# Mutating an antibody Fv against a GFA family protein

A surface that mixes aromatic rings, prolines and charged side chains poses two chemical problems at once: a binder must cover the nonpolar patches without stranding polar groups away from water. The site examined here, on a GFA family protein from Alphaproteobacteria, was such a surface. All structures were computed, and each change in binding reflects how a structure prediction model scored the interface, with nothing measured.

Target sequence: MMPQQQEVYMSDDTVTTGSCLCGNVRYEVTGDPMFAAHCCCTDCQKASGADHITLAFYQETQVAITGELAEYSVTADSGNTNTRIFCPKCGSRLFGRNSAREGVIGVQVGTLDNPKNIKPAAVVYTRNRRDWDVLDENLAAFEGAPPPG

Starting Fv: VH: DVQLQESGPSLVKPSQTLSLTCSVTGDSIKYKMNSWIRKFPGNRLEYMGFVLGEIVRYYNPSLKSRISITRDTSKNQYYLDLNSVTTEDTATYYCANGPLKYWGQGTLVTVSA VL: DIVLTQSPATLSVTPGNSVSLSCRASQSVGTSLHWYQQKSHESPRLLIKYAKKLLSGIPSRFSGSGSGTDFTLSINSVETEDFGMYFCQQSYDYPYTFGGGTKLEIK

The two are predicted to dock like this:
Amino acid sequence: MMPQQQEVYMSDDTVTTGSCLCGNVRYEVTGDPMFAAHCCCTDCQKASGADHITLAFYQETQVAITGELAEYSVTADSGNTNTRIFCPKCGSRLFGRNSAREGVIGVQVGTLDNPKNIKPAAVVYTRNRRDWDVLDENLAAFEGAPPPG
Amino acid sequence: DVQLQESGPSLVKPSQTLSLTCSVTGDSIKYKMNSWIRKFPGNRLEYMGFVLGEIVRYYNPSLKSRISITRDTSKNQYYLDLNSVTTEDTATYYCANGPLKYWGQGTLVTVSA
Amino acid sequence: DIVLTQSPATLSVTPGNSVSLSCRASQSVGTSLHWYQQKSHESPRLLIKYAKKLLSGIPSRFSGSGSGTDFTLSINSVETEDFGMYFCQQSYDYPYTFGGGTKLEIK
């Protein structure tokens, strides 16, 4: 039996690599994300230039980053700060942080080299989804943010 | 094929905690919205709450501090705990996911002295 | 809380005829409105999601329409297997709520 067939899968030891377009920023992710979702909010659309982004959320200790980063922050209606993190040389959007989720980092899945094990669980901000942007109808869908808990 | 099955007590005394298990086969619960719904006598349905991934959860405000939904992905199970029950909590309890595409058979729980 | 009012409470129909079931929301729910069937001694069965999207395996005689506050489930040429309870449910805002149901019964 391959190690990966354990029921928990258990990819705690699995390392996935990623980088910006120019290669100045590189990173490694160990293990599985806590959660992954497609985001159709207008800020994500404007920041990326795409119809949606896909984020996978990790504990910061799961992610090792090398290279120079730049940041842009926006204060949300809740008073929380959303920080988008990108390569200052090529502009690739790589990571995000929210002040409400200390110790958690979002990874833009499009910058992973081999994201085959990423399974989005939801689509958020569907009220802003473009009509042409067809996403998996079987995912949990939220008009705005998921409930705070 | 995805199958869900509720298990737990059919009779619970007032003031006790109602604990139910949803066992899922045919797909992983890890990245699914795992919900609990109940149906009261008289055909009224109530969405009790859900868990989604490790960080998203929702509890109906009517159940507030009495409800907890947890999961064990290694067993592919998720759980309902409802504290301090009264006779008004008598209902058929369903687990569902996908979202609400796949349902268990339901389990009747009666709360009486 | 968003209240969903289903009407009529009971609808009697002769098999072969067509019917429409109404669900009215107390405020707009966009298209985040879903329809379920529940027959006696069975679990609810999702028929239509997002007002109009028929689930795979559900007969084409079922259809949904509406947006905002007014929604309709239609059944063309009702068959004997269609009798039972029908519920609408909104997923627009918390708490998610169900309507009180419409009982479809043989005339």

Residues are numbered sequentially along each chain, without an antibody numbering scheme. Each design was made from, and compared with, the current lead, initially the starting Fv.

## Heavy-chain R57V and light-chain S32R

Heavy-chain R57 shared a backbone hydrogen bond with target G149, and light-chain S32 hydrogen-bonded to target E143. Replacing both left the modelled interaction about as strong, and neither mutation was kept. The valine only grazed target P148 and G149, while the new arginine bonded to the backbone of target A141 and lay against E143. Losses and gains may have cancelled.

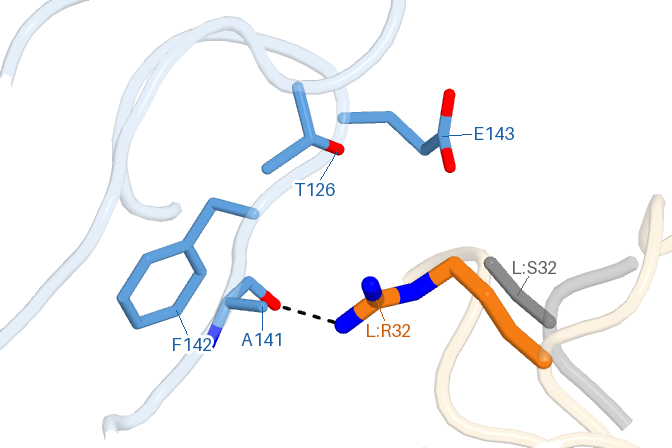
Light-chain S32R near target A141, F142 and E143, with the old side chain gray, the new one orange and target residues blue. Throughout, dashed lines are the polar contacts of just the one model drawn; some don't hold up in repeat predictions, and the text doesn't count them.

## Heavy-chain M33F/E54A

M33, in CDR-H1, rested on target A140 and F142; E54, in CDR-H2, lay against target M34 and shared a backbone hydrogen bond with it. The double mutant was far inferior by the score and was discarded. It could not be placed confidently on the target, so contacts offered no explanation.

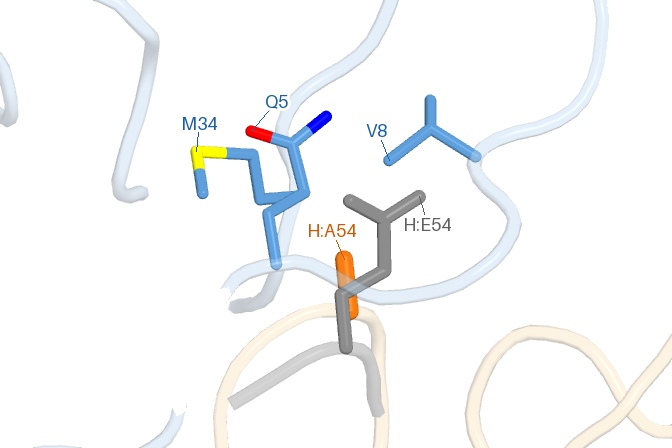
Heavy-chain E54A with target Q5, V8 and M34.

## Heavy-chain V51F/G53S

In CDR-H2, V51 had no consistent target contact and G53 only brushed target M34 and F35. Mutating both gave a predicted gain, and this design became the current lead. The serine sat against target F35, and heavy-chain R57 now packed against target G149, but the phenylalanine stayed off the target. Added contact or a stiffer loop could account for the gain; neither mutation was tested alone.

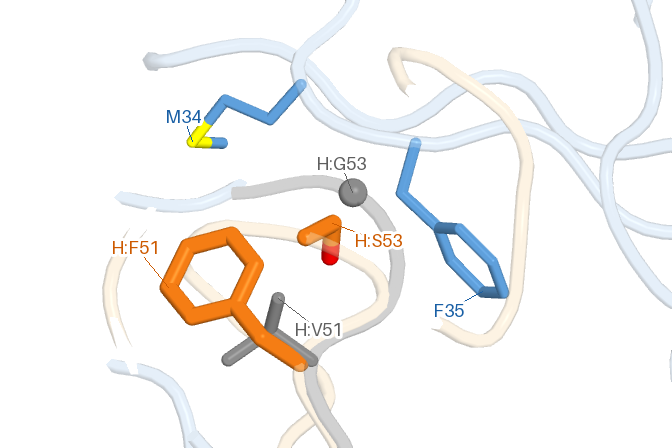
Heavy-chain V51F/G53S with target M34 and F35.

## Heavy-chain I55D

In the current lead, I55 packed against target F35 and F57 and made a backbone hydrogen bond with target G149. With aspartate there, the modelled interaction became much weaker, and the mutation was dropped. Only a glancing contact with target M34 remained. A carboxylate is costly to strip of water and probably could not settle between the aromatic rings.

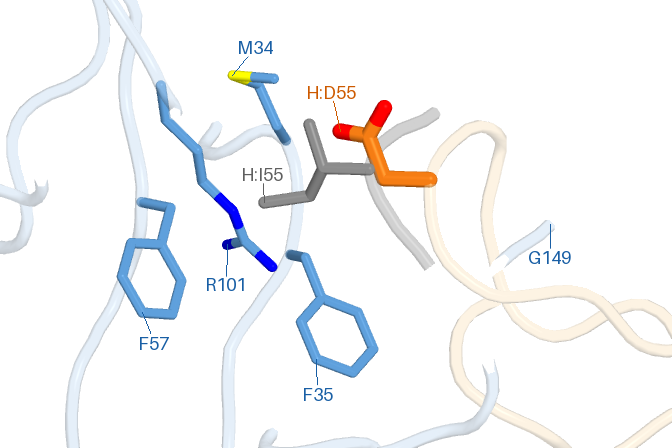
Heavy-chain I55D among target M34, F35, F57, R101 and G149.

## Light-chain Y94L

Y94, in CDR-L3, leaned on target P147. Leucine was expected to help, and this design became the current lead. The smaller side chain reached target F142 as well as P147, suggesting a better nonpolar fit. Heavy-chain L52 shifted from target F142 to A121, and heavy-chain Y31 and R57 gained hydrogen bonds to the target backbone at P33 and P147, respectively. Light-chain S32 lost its bond to target E143.

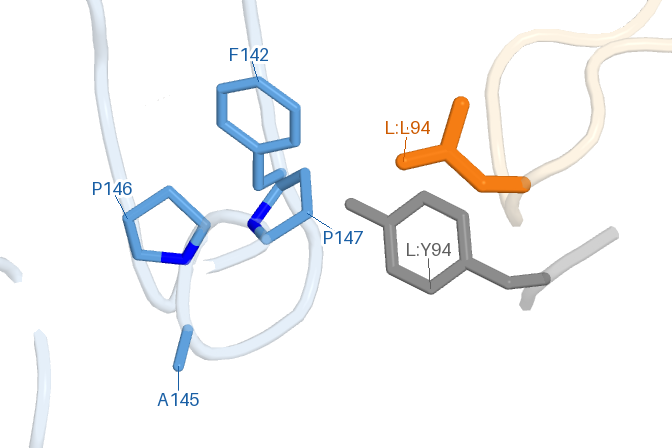
Light-chain Y94L beside target F142, P146 and P147.

## Heavy-chain M33E/F51V/S53G

This design restored the original residues at 51 and 53, removing the serine that touched target F35, and replaced the methionine covering target A140 and F142. The predicted loss was large, so the current lead stood. The glutamate retained only target A140, and light-chain L94 also lost F142. A charge beside that ring was plausibly unfavorable, although the reversions may have contributed.

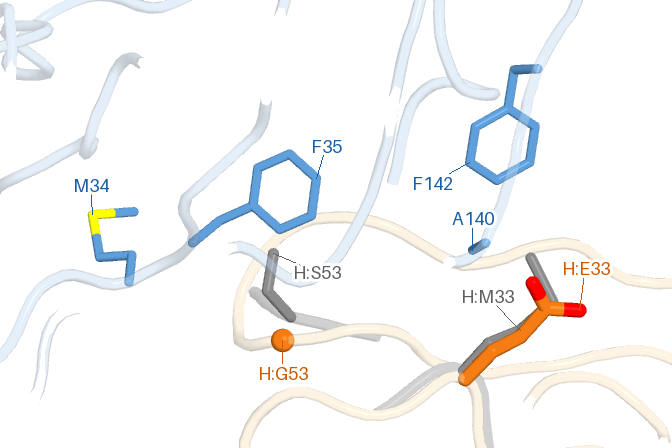
Heavy-chain M33E and S53G with target M34, F35, A140 and F142.

## Heavy-chain E54V

By this stage E54 made only marginal contact with target M34. Valine scored about the same and was not adopted. It packed against target M34, but heavy-chain Y31 lost its bond to target P33. Apparently the acidic side chain mattered little here.

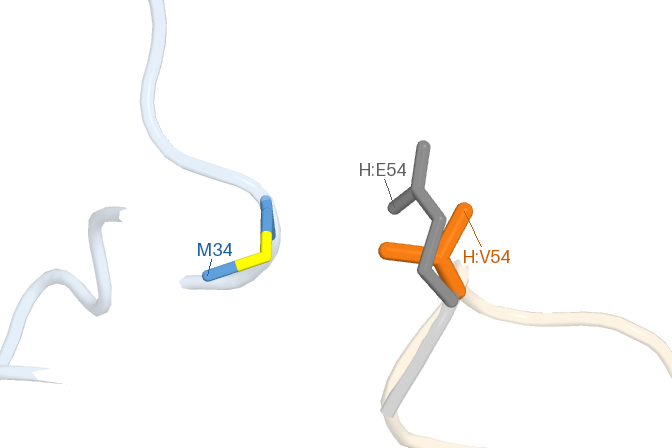
Heavy-chain E54V beside target M34.

## Heavy-chain S53G/I55F/R57I

S53 touched target F35, I55 sat among target F35, F57 and V104, and R57 held target P147 and G149. The triple mutant was expected to be a much weaker binder and was set aside. Glycine and isoleucine scarcely reached the target, and the phenylalanine lay against target M34, F35 and R101, away from F57 and V104. The ring may have been too bulky, but its effect was not isolated.

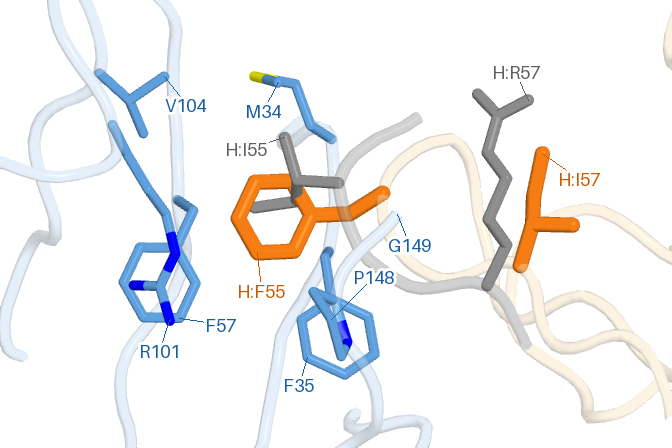
Heavy-chain I55F/R57I with target M34, F35, F57, R101, V104 and G149.

## Heavy-chain Y31G/I55L

Y31, in CDR-H1, hydrogen-bonded to the backbone of target P33, while I55 contacted target F35, F57 and V104. Predicted binding was essentially unchanged, and the current lead was retained. Glycine gave up the bond, leucine packed against target M34 and F57, and heavy-chain V56 gained target P147. Either both mutations were tolerated or one offset the other.

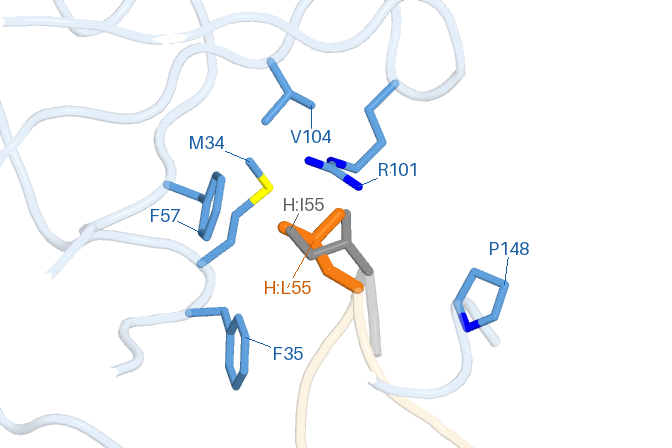
Heavy-chain I55L among target M34, F35, F57 and V104.

## Heavy-chain I55L/G98Q and light-chain L55E

Heavy-chain I55, still against target F35, F57 and V104, was replaced together with heavy-chain G98, which skimmed target N138, and light-chain L55, which had no stable contact. The modelled interaction got stronger, and all three mutations entered the current lead. The leucine packed against target M34, F57 and V104 and made a backbone hydrogen bond with G149, while heavy-chain Y31 gained target F35. Glutamine and glutamate added no contacts. The leucine's fit was the most visible explanation, though indirect effects of the other two remained possible.

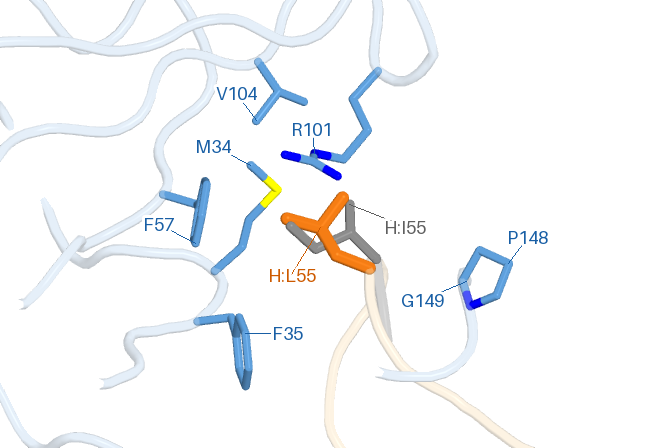
Heavy-chain I55L with target M34, F57, V104 and G149.

## Heavy-chain L52V

L52, in CDR-H2, spanned target F35 and A121. Shortening it to valine was expected to hurt, and leucine was retained. Valine kept target F35 but lost A121, and the bond from heavy-chain R57 to target P147 disappeared. Spanning the gap probably required leucine's reach.

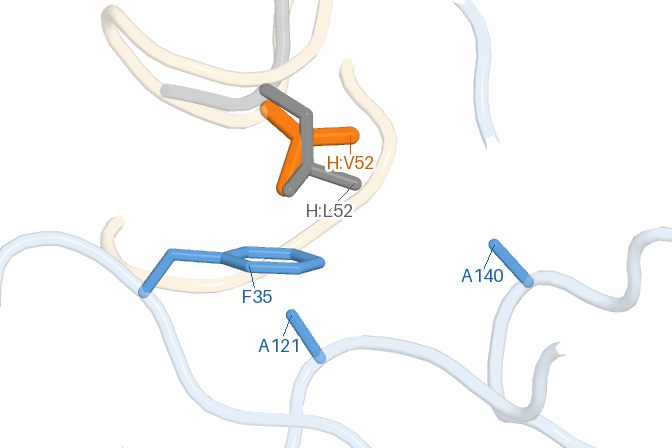
Heavy-chain L52V with target F35, A121 and A140.

## Heavy-chain Y31H/M33T and light-chain Y92F

Heavy-chain Y31 bonded to target P33 and packed against P33 and F35, heavy-chain M33 covered target A140 and F142, and light-chain Y92 rested on target E143. The combination was inferior by the score and went no further. Histidine contacted target K119 instead, threonine hardly reached target A140, and phenylalanine preserved the E143 contact. Lost CDR-H1 packing was the likeliest cause.

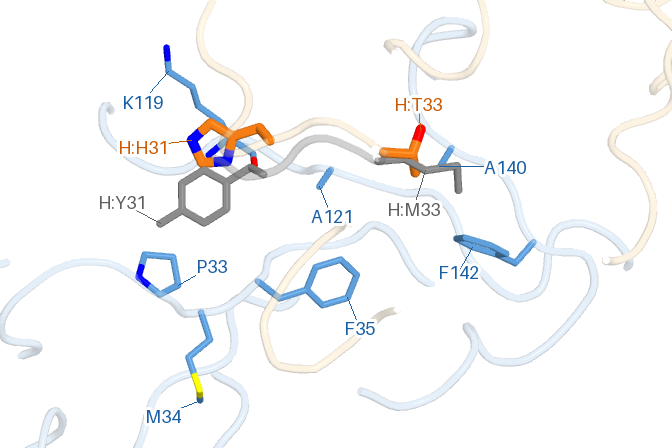
Heavy-chain Y31H/M33T with target P33, F35, K119, A140 and F142.

## Light-chain K53A

K53, in CDR-L2, initially formed a salt bridge with target E137 but now merely lay against it. Alanine brought neither a predicted gain nor a loss, and lysine stayed. The contact all but vanished, suggesting that it had contributed little.

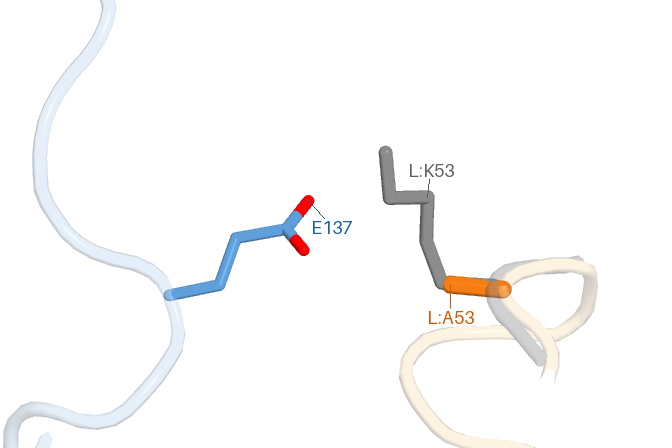
Light-chain K53A beside target E137.

## Heavy-chain L52P

The leucine bridging target F35 and A121 was next exchanged for proline. The modelled interaction weakened sharply, and the design was rejected. Like valine, proline touched only target F35. Its constrained backbone may also have distorted CDR-H2, which would explain the larger loss.

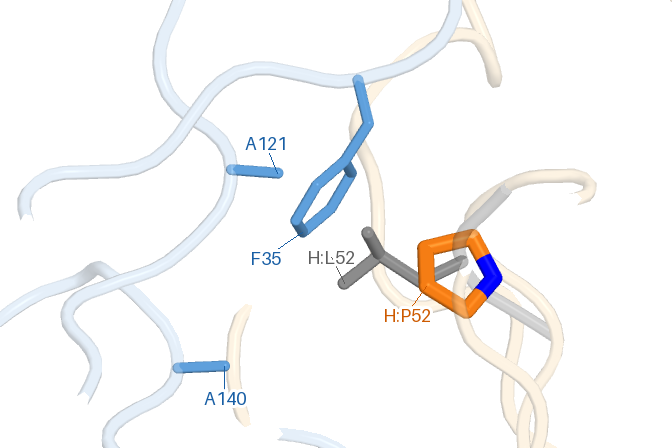
Heavy-chain L52P with target F35, A121 and A140.

## Heavy-chain F50S/P99L

F50, in CDR-H2, packed against target F142 and P147, whereas P99, in CDR-H3, only skirted target N138, L139 and A140. Together the mutations were expected to hurt badly, and neither was kept. Leucine engaged all three of proline's neighbors, but serine made no lasting contact. Heavy-chain M33 also lost target F142, and heavy-chain Y31 lost its packing against target P33 and F35. Removing the ring probably undermined the nonpolar core, although P99L may have shared the blame.

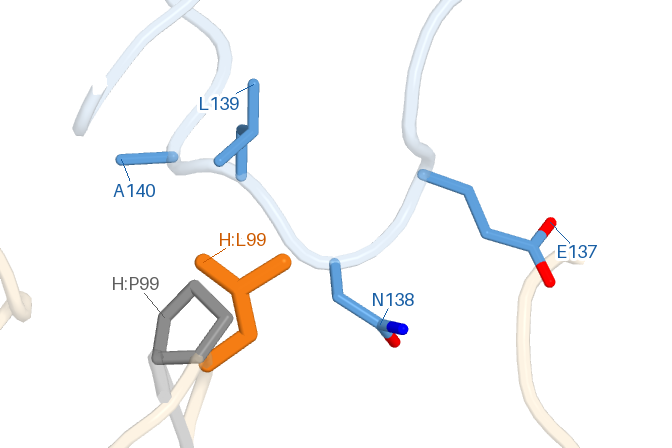
Heavy-chain P99L with target E137, N138, L139 and A140.

## Heavy-chain L52A/P99L

L52, against target F35 and A121, was replaced along with P99, at the fringe of target N138 to A140. A large predicted loss followed, leaving the current lead in place. Alanine kept only target F35, heavy-chain M33 picked up target F35 and A121, and the new leucine merely grazed target E137 and N138. Lost reach at position 52 again fitted the result, but P99L was never tested alone.

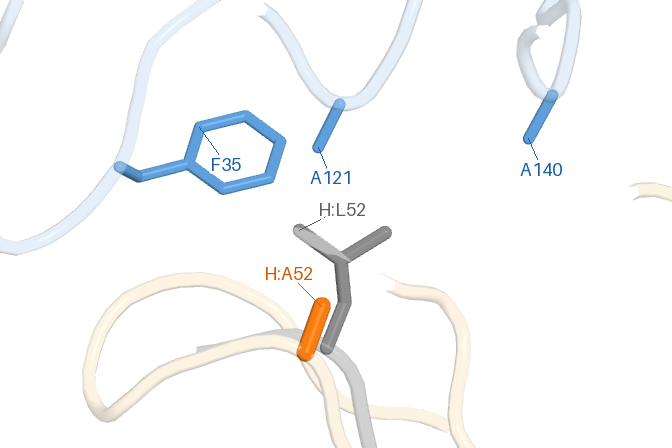
Heavy-chain L52A with target F35, A121 and A140.

## What the predictions favor at this site

The best design carried heavy-chain V51F/G53S/I55L/G98Q and light-chain L55E/Y94L. Its interface was predicted with confidence, and it was expected to be a much stronger binder than the starting Fv.

Final Fv: VH: DVQLQESGPSLVKPSQTLSLTCSVTGDSIKYKMNSWIRKFPGNRLEYMGFFLSELVRYYNPSLKSRISITRDTSKNQYYLDLNSVTTEDTATYYCANQPLKYWGQGTLVTVSA VL: DIVLTQSPATLSVTPGNSVSLSCRASQSVGTSLHWYQQKSHESPRLLIKYAKKLESGIPSRFSGSGSGTDFTLSINSVETEDFGMYFCQQSYDLPYTFGGGTKLEIK

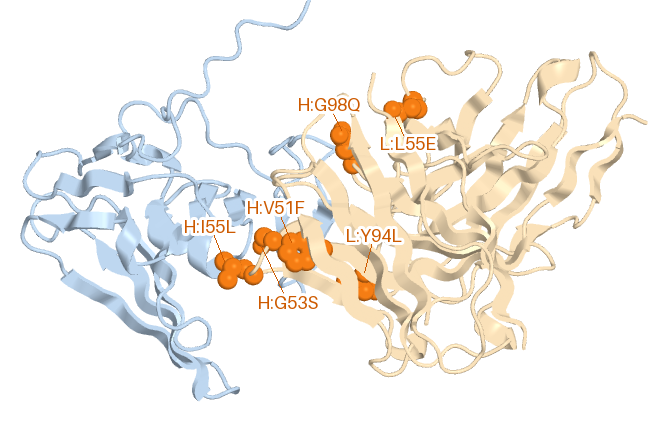
The final complex, with the target pale blue, the binder pale orange and side chains that differ from the start as orange spheres.

The predictions favored closely fitted nonpolar side chains over two patches. At the first, CDR-H2 carried the interface: heavy-chain position 52 needed leucine's reach between target F35 and A121, and position 55 suited leucine or isoleucine against target F57 and V104. Heavy-chain F51 and S53 were favored as a pair. At the second, around target F142 and P147, light-chain position 94 preferred leucine to tyrosine. Heavy-chain M33 and F50 also appeared worth keeping, though they were only mutated in combinations.

Backbone hydrogen bonds from heavy-chain L55 and R57 to target G149 and P147 accompanied this packing, while the charges of heavy-chain E54 and light-chain K53 seemed dispensable. The predictions argued against aspartate at heavy-chain 55 and against shorter side chains or proline at heavy-chain 52. Less certainly, they disfavored aromatic rings at heavy-chain 33 or 55, polar residues at heavy-chain 33 or 50, and leucine at heavy-chain 99.